Researcher: The target is Ribonuclease D, or possibly one domain of it: MTIALDKITLHRGDLPDDLDLGNAVAIDCETMGLDPHRDRLCLVQLSSGDGTAHLVQIARGQDAAPNLARLLTDRAVLKLFHFGRFDIAAMYHTFGALAEPVWCSKIASRLVRTYTDRHGLKALLSELLGEDISKLQQTSDWGAEELTKDQMAYAASDVLYLHRLKEALDARLAREERTELAQACFDFLPTRAKLDLIGYPDTDIFAHS

The starting design is a 67-residue minibinder: GEEARERFKEQLAELLEKFREEYEEEIKGVDFSSVEELYFMALGLAKENDDIFYELRKIEDEYYANQ

The two are predicted to dock like this:
């Protein structure tokens, strides 16, 4: 399912002043690759869960987005991610703003869907919400100065469902009596992202060897 | 180097084949002779699937270490 373009707002450089996205905001990122020290952040996607999305295009060399940074560090606003570890690290590296508090559908899924190894967003949406998203891409240069309409629709789609996923996954966490365990994992996620950036991306810091 | 790029291409192809069952509709249209198409597909899948993420990260690290 592809979001209609009139539901997407593109911002260059930062969110506008005084944008109210509510107290729970879905966030995703696009980058040039998987190492924040090498591969720049290109796009931040946000949704309040109302069926619309905001895209913030990040320019080459840009190291600040004050309005976005304020949202990321606002402790009254919960940030929802799928696989938030990478996105948190990329935004912290780029803006110096550590997202807190956070919720992560990947962590929640691993704690309650122990019958499967499939914890990707596509699998979650299909099983929990009956939604089928396409991950097809014709071009993927997220660093291009002008994003195509297809790129915008594709990028926006990844943030449309996290509020509904949270509702479903939180119910399963409660049923399995794992809500507090999950919360502790979410609380650690920003620290995990910082460890990734300072040279421990493949290290279980708790391991004996 | 040309050897590093060819190895990168081979590793990307192997990664996508490993996950073809889960992502068949996405992968079936990819031109496996194109390093760029292989990489962009893998990168798009990696952001939503952390098994792909960590394997692609290793492939990237090896490629950049051998340039």
């Amino acid at each position: 399912m592809t979001i209609a373009l009139d539901k997407i707002t593109l911002h260059r450089g930062d969110l506008p002043d005084d944008l109210d996205l509510g107290n729970a905001v879905a966030i995703d990122c696009e980058t040039m690759g998987l190492d924040p020290h090498r591969d720049r952040l290109c796009l931040v996607q946000l949704s309040s869960g109302d069926g619309t999305a905001h895209l913030v295009q990040i320019a080459r060399g840009q190291d600040a987005a004050p309005n976005l940074a304020r949202l990321l560090t606002d402790r009254a606003v919960l940030k929802l991610f799928h696989f938030g570890r990478f996105d948190i690290a990329a935004m912290y590296h780029t803006f110096g703003a550590l997202a807190e508090p956070v919720w992560c559908s990947k962590i929640a899924s691993r704690l309650v869907r122990t019958y499967t190894d499939r914890h990707g967003l596509k699998a979650l949406l299909s099983e929990l919400l009956g939604e089928d998203i396409s991950k097809l891409q014709q071009t993927s240069d997220w660093g291009a100065e002008e994003l195509t309409k297809d790129q915008m629709a594709y990028a926006a789609s990844d943030v449309l469902y996290l509020h509904r996923l949270k509702e479903a996954l939180d119910a399963r966490l409660a049923r399995e009596e794992r809500t507090e365990l999950a919360q502790a994992c979410f609380d650690f996620l920003p620290t995990r992202a910082k460890l990734d950036l300072i040279g421990y991306p493949d290290t279980d810091i708790f391991a004996h060897s | 180097g040309e050897e590093a790029r060819e190895r990168f291409k081979e590793q990307l192809a192997e990664l996508l084949e490993k996950f073809r069952e889960e992502y068949e509709e996405e992968i079936k249209g990819v031109d496996f002779s194109s390093v760029e198409e292989l990489y962009f597909m893998a990168l798009g899948l990696a952001k939503e699937n952390d098994d792909i993420f960590y394997e692609l990260r290793k492939i990237e690290d090896e490629y950049y270490a051998n340039q």

How does it sit?

Modeller: The structures and binding effects here are all computed, not measured. Binder Leu43, Phe53 and Leu56 gather around the target's loop residue Leu34, while binder Phe40 rests against target Ser140. Salt bridges link binder Lys47 to target Asp28 and Glu30, and binder Glu60 to target Arg38.

Researcher: What does Glu26Asp/Glu37Ala/Phe53Leu do?

Modeller: This mutant is predicted to bind more tightly and becomes the current lead. The pose shifts. Position 26 trades a salt bridge with target Lys122 for contact with target Leu136, Ala37 meets target Thr139, and Leu53 keeps target Leu34 and Phe83 but loses Phe86. The mutations come together, so none earns individual credit.

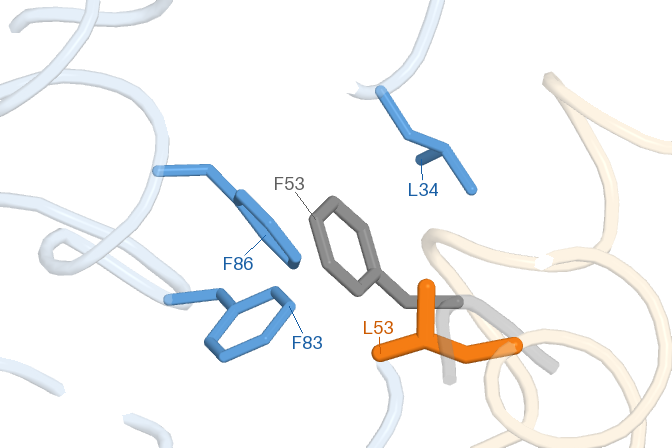
Phe53Leu beside target Leu34, Phe83 and Phe86, with the old side chain gray, the new one orange and target residues blue. Dashes in these pictures mark polar contacts in a single prediction; the description keeps to bonds found in a majority of the models.

Researcher: And Tyr39His?

Modeller: Predicted binding tightens, making this the current lead. Tyrosine lay against target Gly33, whereas histidine only grazes target Met32 and Gly33. Binder Phe40 exchanges target Thr139 for Trp142, and binder Glu60 regains a hydrogen bond to the target's Leu34 backbone. The smaller ring may let its neighbours settle closer.

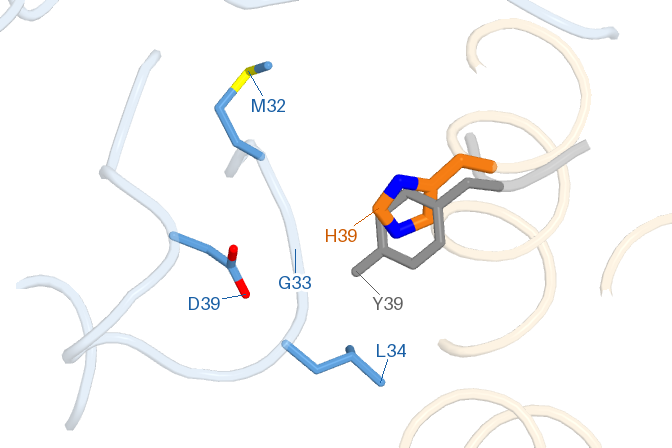
Tyr39His beside target Met32, Gly33 and Leu34.

Researcher: What about Tyr64His?

Modeller: Predicted binding is essentially unchanged, so Tyr64 stays. Both rings lie against target Arg38, and histidine's added hydrogen bond to it brings no evident benefit.

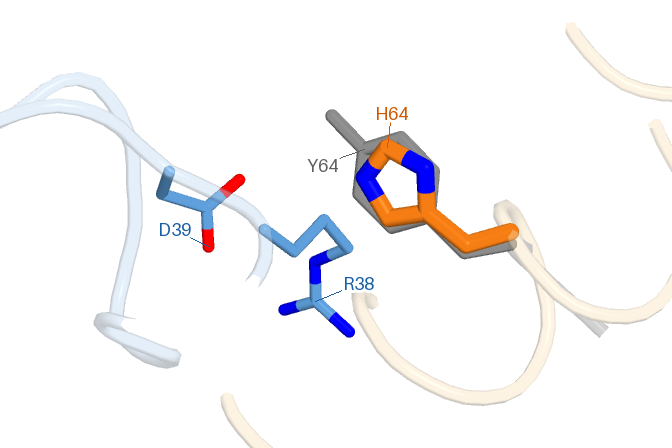
Tyr64His with target Arg38 and Asp39.

Researcher: How does Glu22Ser/Lys47Asp/Asn49Leu fare?

Modeller: It is predicted to bind far more weakly and is dropped. In the current lead, Glu22 pairs with target Arg118, which Asn49 brushes, and Lys47 pairs with target Asp28, Glu30 and Asp158. Aspartate would plausibly be repelled by that acidic cluster, but the mutant cannot be placed reliably, so its contacts are unknown.

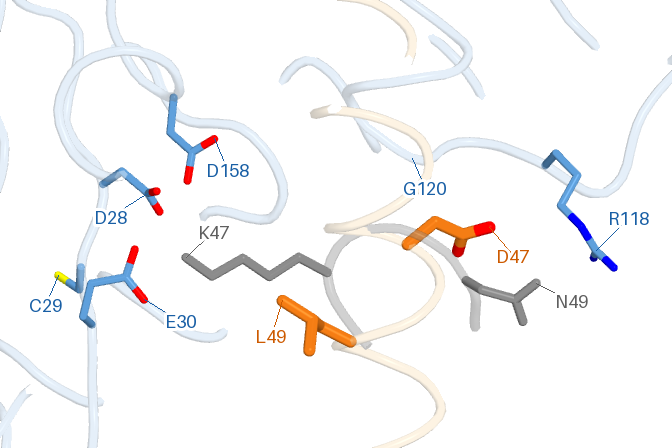
Lys47Asp and Asn49Leu laid onto the earlier design's pose, near target Asp28, Glu30, Arg118 and Asp158.

Researcher: And Leu43Met/Lys47Arg/Tyr64Leu?

Modeller: Much weaker binding is predicted, so the current lead stands. Again, the pose is uncertain. Arginine keeps the charge but may fit the acidic cluster poorly; alternatively, the other mutations may disturb packing against target Gly33, Leu34 and Arg38.

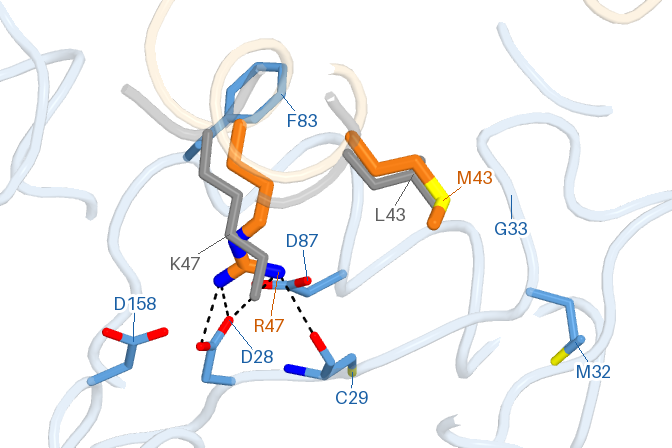
Lys47Arg and Leu43Met with target Asp28, Met32, Gly33 and Asp158.

Researcher: What happens with Glu22Tyr/Val30Asn/Leu56Phe?

Modeller: This mutant is expected to bind far more weakly and is set aside. Tyr22 gives up the salt bridge to target Arg118, Asn30 gains a hydrogen bond to target Thr139, and Phe56 still touches target Leu34. Binder Lys47 also loses target Asp28, so the broken charge pairs may outweigh the new bond.

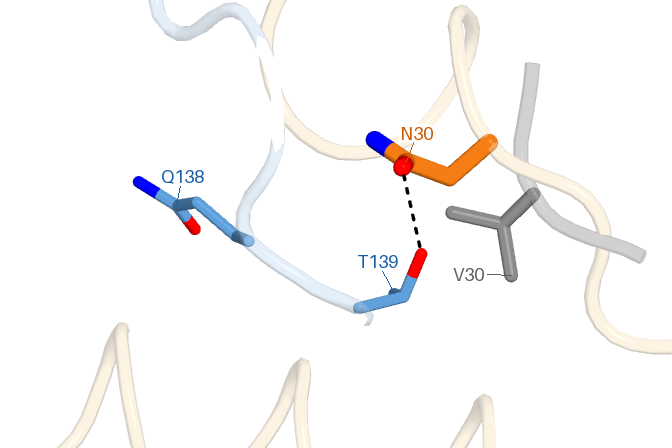
Val30Asn beside target Gln138 and Thr139.

Researcher: And Ala37Tyr/Phe40Tyr/Asp50Gln?

Modeller: Modelled binding weakens sharply, and none is kept. Tyr37 reaches target Ser140. Tyr40 hydrogen-bonds to target Asp141 but leaves target Met32 and Trp142. Neutral Gln50 replaces salt bridges to target Lys106 and Arg110 with a hydrogen bond to the latter. Lost hydrophobic packing and lost charge pairing could both matter.

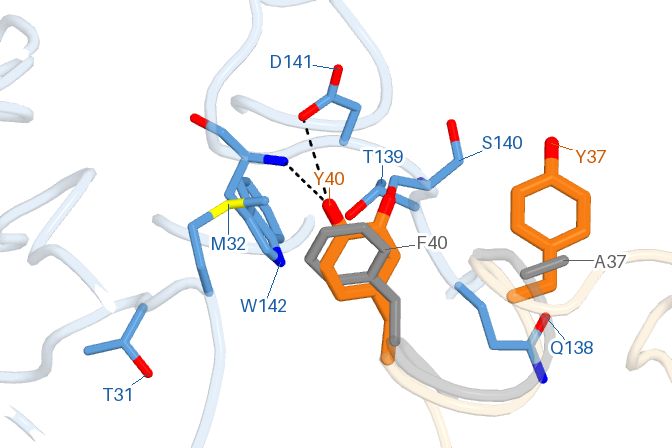
Phe40Tyr and Ala37Tyr with target Met32, Ser140, Asp141 and Trp142.

Researcher: What about Ala37Asn/Leu43Thr/Asp51Trp?

Modeller: It is predicted to bind much more weakly and is discarded. Position 37 has no lasting contact either way. The shorter, polar Thr43 loses target Leu34, and Trp51 forfeits a salt bridge to target Arg118. Binder Lys47 also swaps target Glu30 for Asp87, leaving several possible causes.

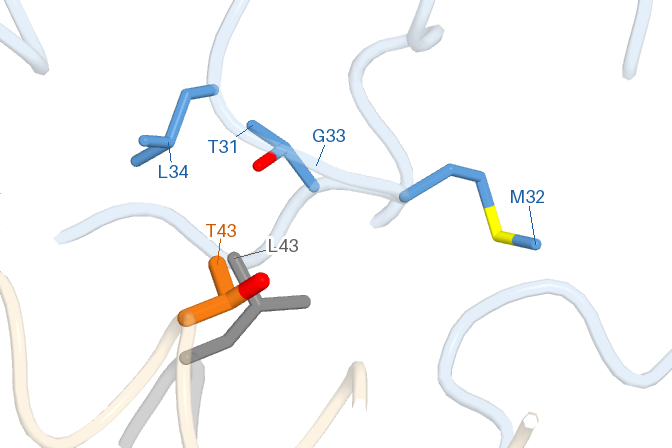
Leu43Thr beside target Met32, Gly33 and Leu34.

Researcher: What does the reversal Asp26Glu do?

Modeller: Predicted binding stays about level, and Asp26 remains. In the current lead, aspartate pairs with target Lys122, as does glutamate in the mutant. The longer side chain adds contact with target Gln137, while binder Met41 loses target Gln138. Either acid seems to serve.

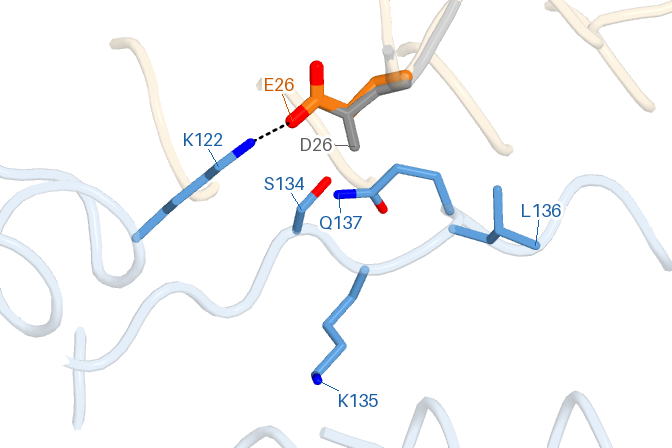
Asp26Glu with target Lys122, Lys135 and Gln137.

Researcher: And Phe19His/Gly44Ala/Leu53Phe?

Modeller: This one is predicted to bind more tightly and becomes the current lead. His19, like the phenylalanine before it, makes no stable target contact, and Ala44 just brushes target Lys135 and Gln138. Phe53 recovers target Phe86 alongside Leu34 and Phe83, while binder Phe40 and Met41 gain target Thr139. The restored ring may fill its hydrophobic patch better, but Leu53 also arrived in a favored mutant, and neither swap is isolated.

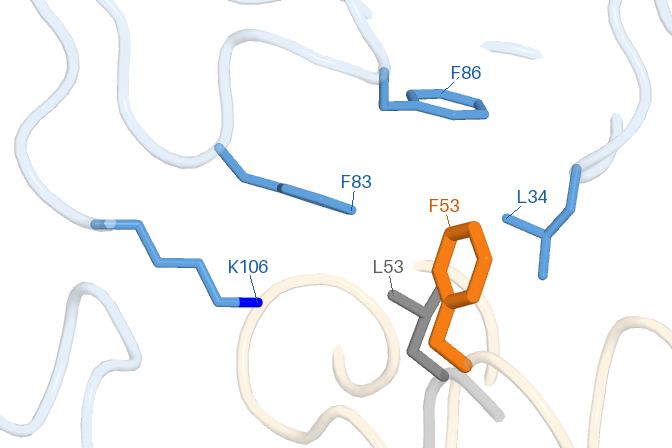
Leu53Phe among target Leu34, Phe83 and Phe86.

Researcher: How about Met41Val/Leu43Val/Glu60Gln?

Modeller: Far weaker binding is predicted, so the current lead holds. Val41 loses target Thr139 and Val43 loses target Leu34, probably for lack of reach. Gln60 reduces the salt bridge with target Arg38 to a hydrogen bond and no longer bonds to the target's Leu34 backbone.

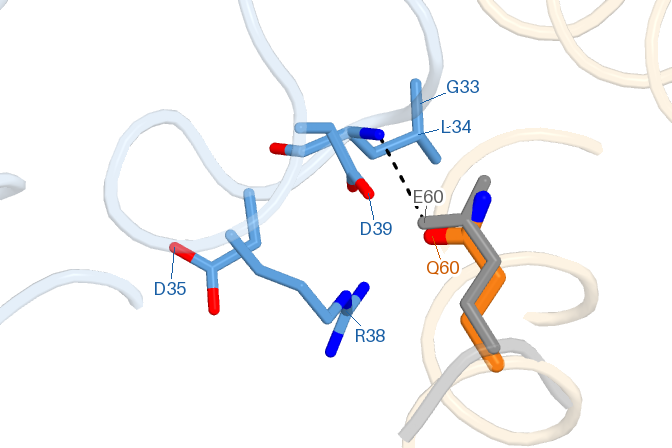
Glu60Gln beside target Gly33, Leu34 and Arg38.

Researcher: And Phe40Tyr/Leu56Ile/Arg57Gln?

Modeller: It is computed to bind much more weakly and is dropped. Ile56 retains target Leu34, but Gln57 loses a salt bridge to target Asp202. Tyr40 again bonds to target Asp141 while leaving target Met32 and Trp142, suggesting that its hydroxyl draws the ring away from hydrophobic partners.

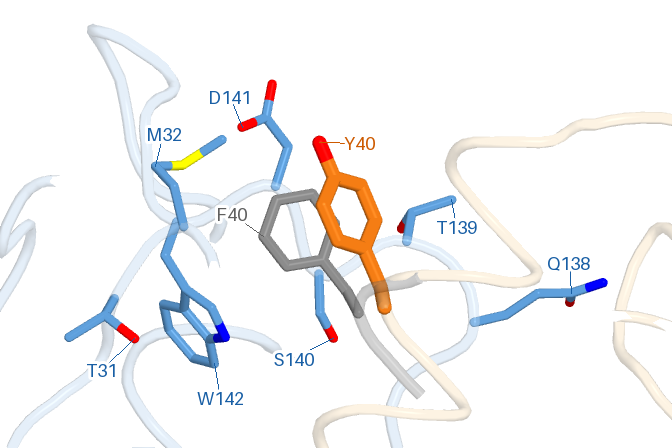
Phe40Tyr with target Met32, Asp141 and Trp142.

Researcher: What does Glu22Val/Phe40Val/Arg57Tyr do?

Modeller: Predicted binding weakens, and the current lead stays. Val22 and Tyr57 give up salt bridges to target Arg118 and Asp202, though the tyrosine finds target Leu34. Val40 keeps target Ser140 and Trp142 but seems too small to span across to target Met32.

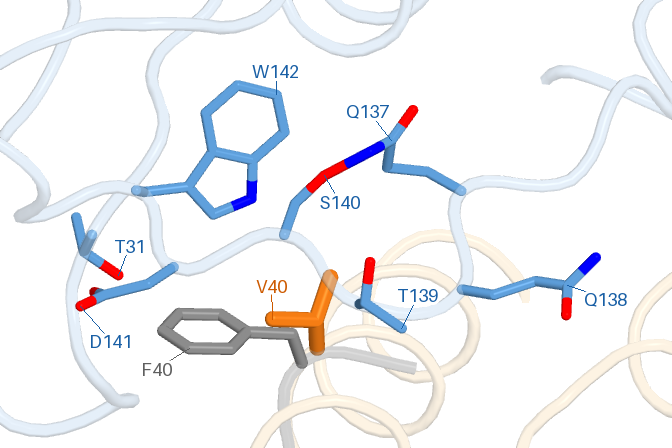
Phe40Val near target Thr139, Ser140 and Trp142.

Researcher: And Glu22Pro/Glu48Thr/Leu56Met?

Modeller: This mutant is predicted to bind far more weakly and is not kept. Glu48 hydrogen-bonded to the target backbone at Leu121 and Lys122 and paired with target Lys135; the shorter threonine only touches target Gly120. Pro22 loses the salt bridge to target Arg118 and may distort the binder's first helix. Met56 still meets target Leu34.

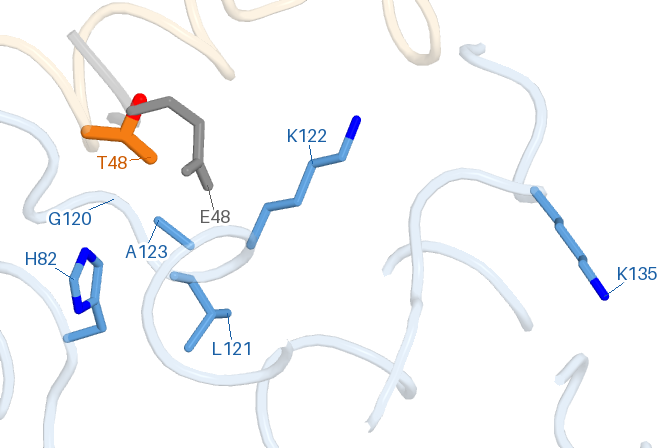
Glu48Thr with target Gly120, Leu121, Lys122 and Lys135.

Researcher: What about Glu60Pro?

Modeller: On its own, it greatly weakens predicted binding, so Glu60 stays. Proline keeps none of glutamate's contacts with target Gly33, Leu34 and Arg38. Farther away, binder Phe40 loses target Trp142. Lacking a backbone amide hydrogen, proline may also disrupt the binder's third helix.

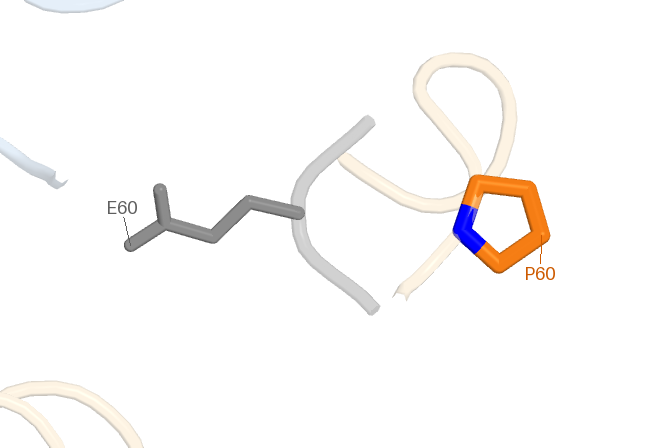
Glu60Pro, with the old binder laid onto the new pose.

Researcher: Which design is best overall?

Modeller: The current lead, carrying Phe19His/Glu26Asp/Glu37Ala/Tyr39His/Gly44Ala, is predicted to bind far more tightly than the start, with a confidently modelled interface. Its sequence is: GEEARERFKEQLAELLEKHREEYEEDIKGVDFSSVEALHFMALALAKENDDIFYELRKIEDEYYANQ

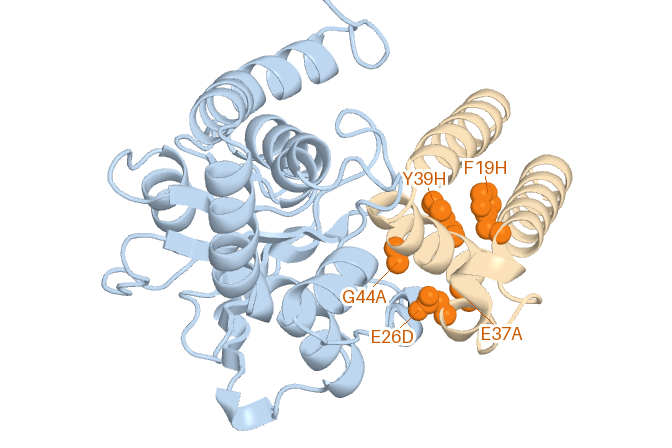
The final complex, with the target pale blue, the binder pale orange and side chains that differ from the start as orange spheres.

Researcher: What does this target want from a binder?

Modeller: The predictions favor hydrophobic binder residues around target Leu34, namely Leu43, Phe53 and Leu56, plus binder Phe40 spanning target Met32 and Trp142. At binder position 39, histidine is preferred to tyrosine.

They also favor complementary charges: binder Lys47 at the acidic cluster, binder Arg57 at target Asp202, and binder acids at 22, 26 and 50 facing target Arg118, Lys122 and the Lys106–Arg110 pair, respectively. Binder Glu48 and Glu60 each combine a salt bridge with hydrogen bonding to the target backbone.

They disfavor helical prolines, removing those charges, shortening binder Leu43, and tyrosine or valine at binder position 40. Most of these lessons come from combined mutations, so individual contributions remain inferences.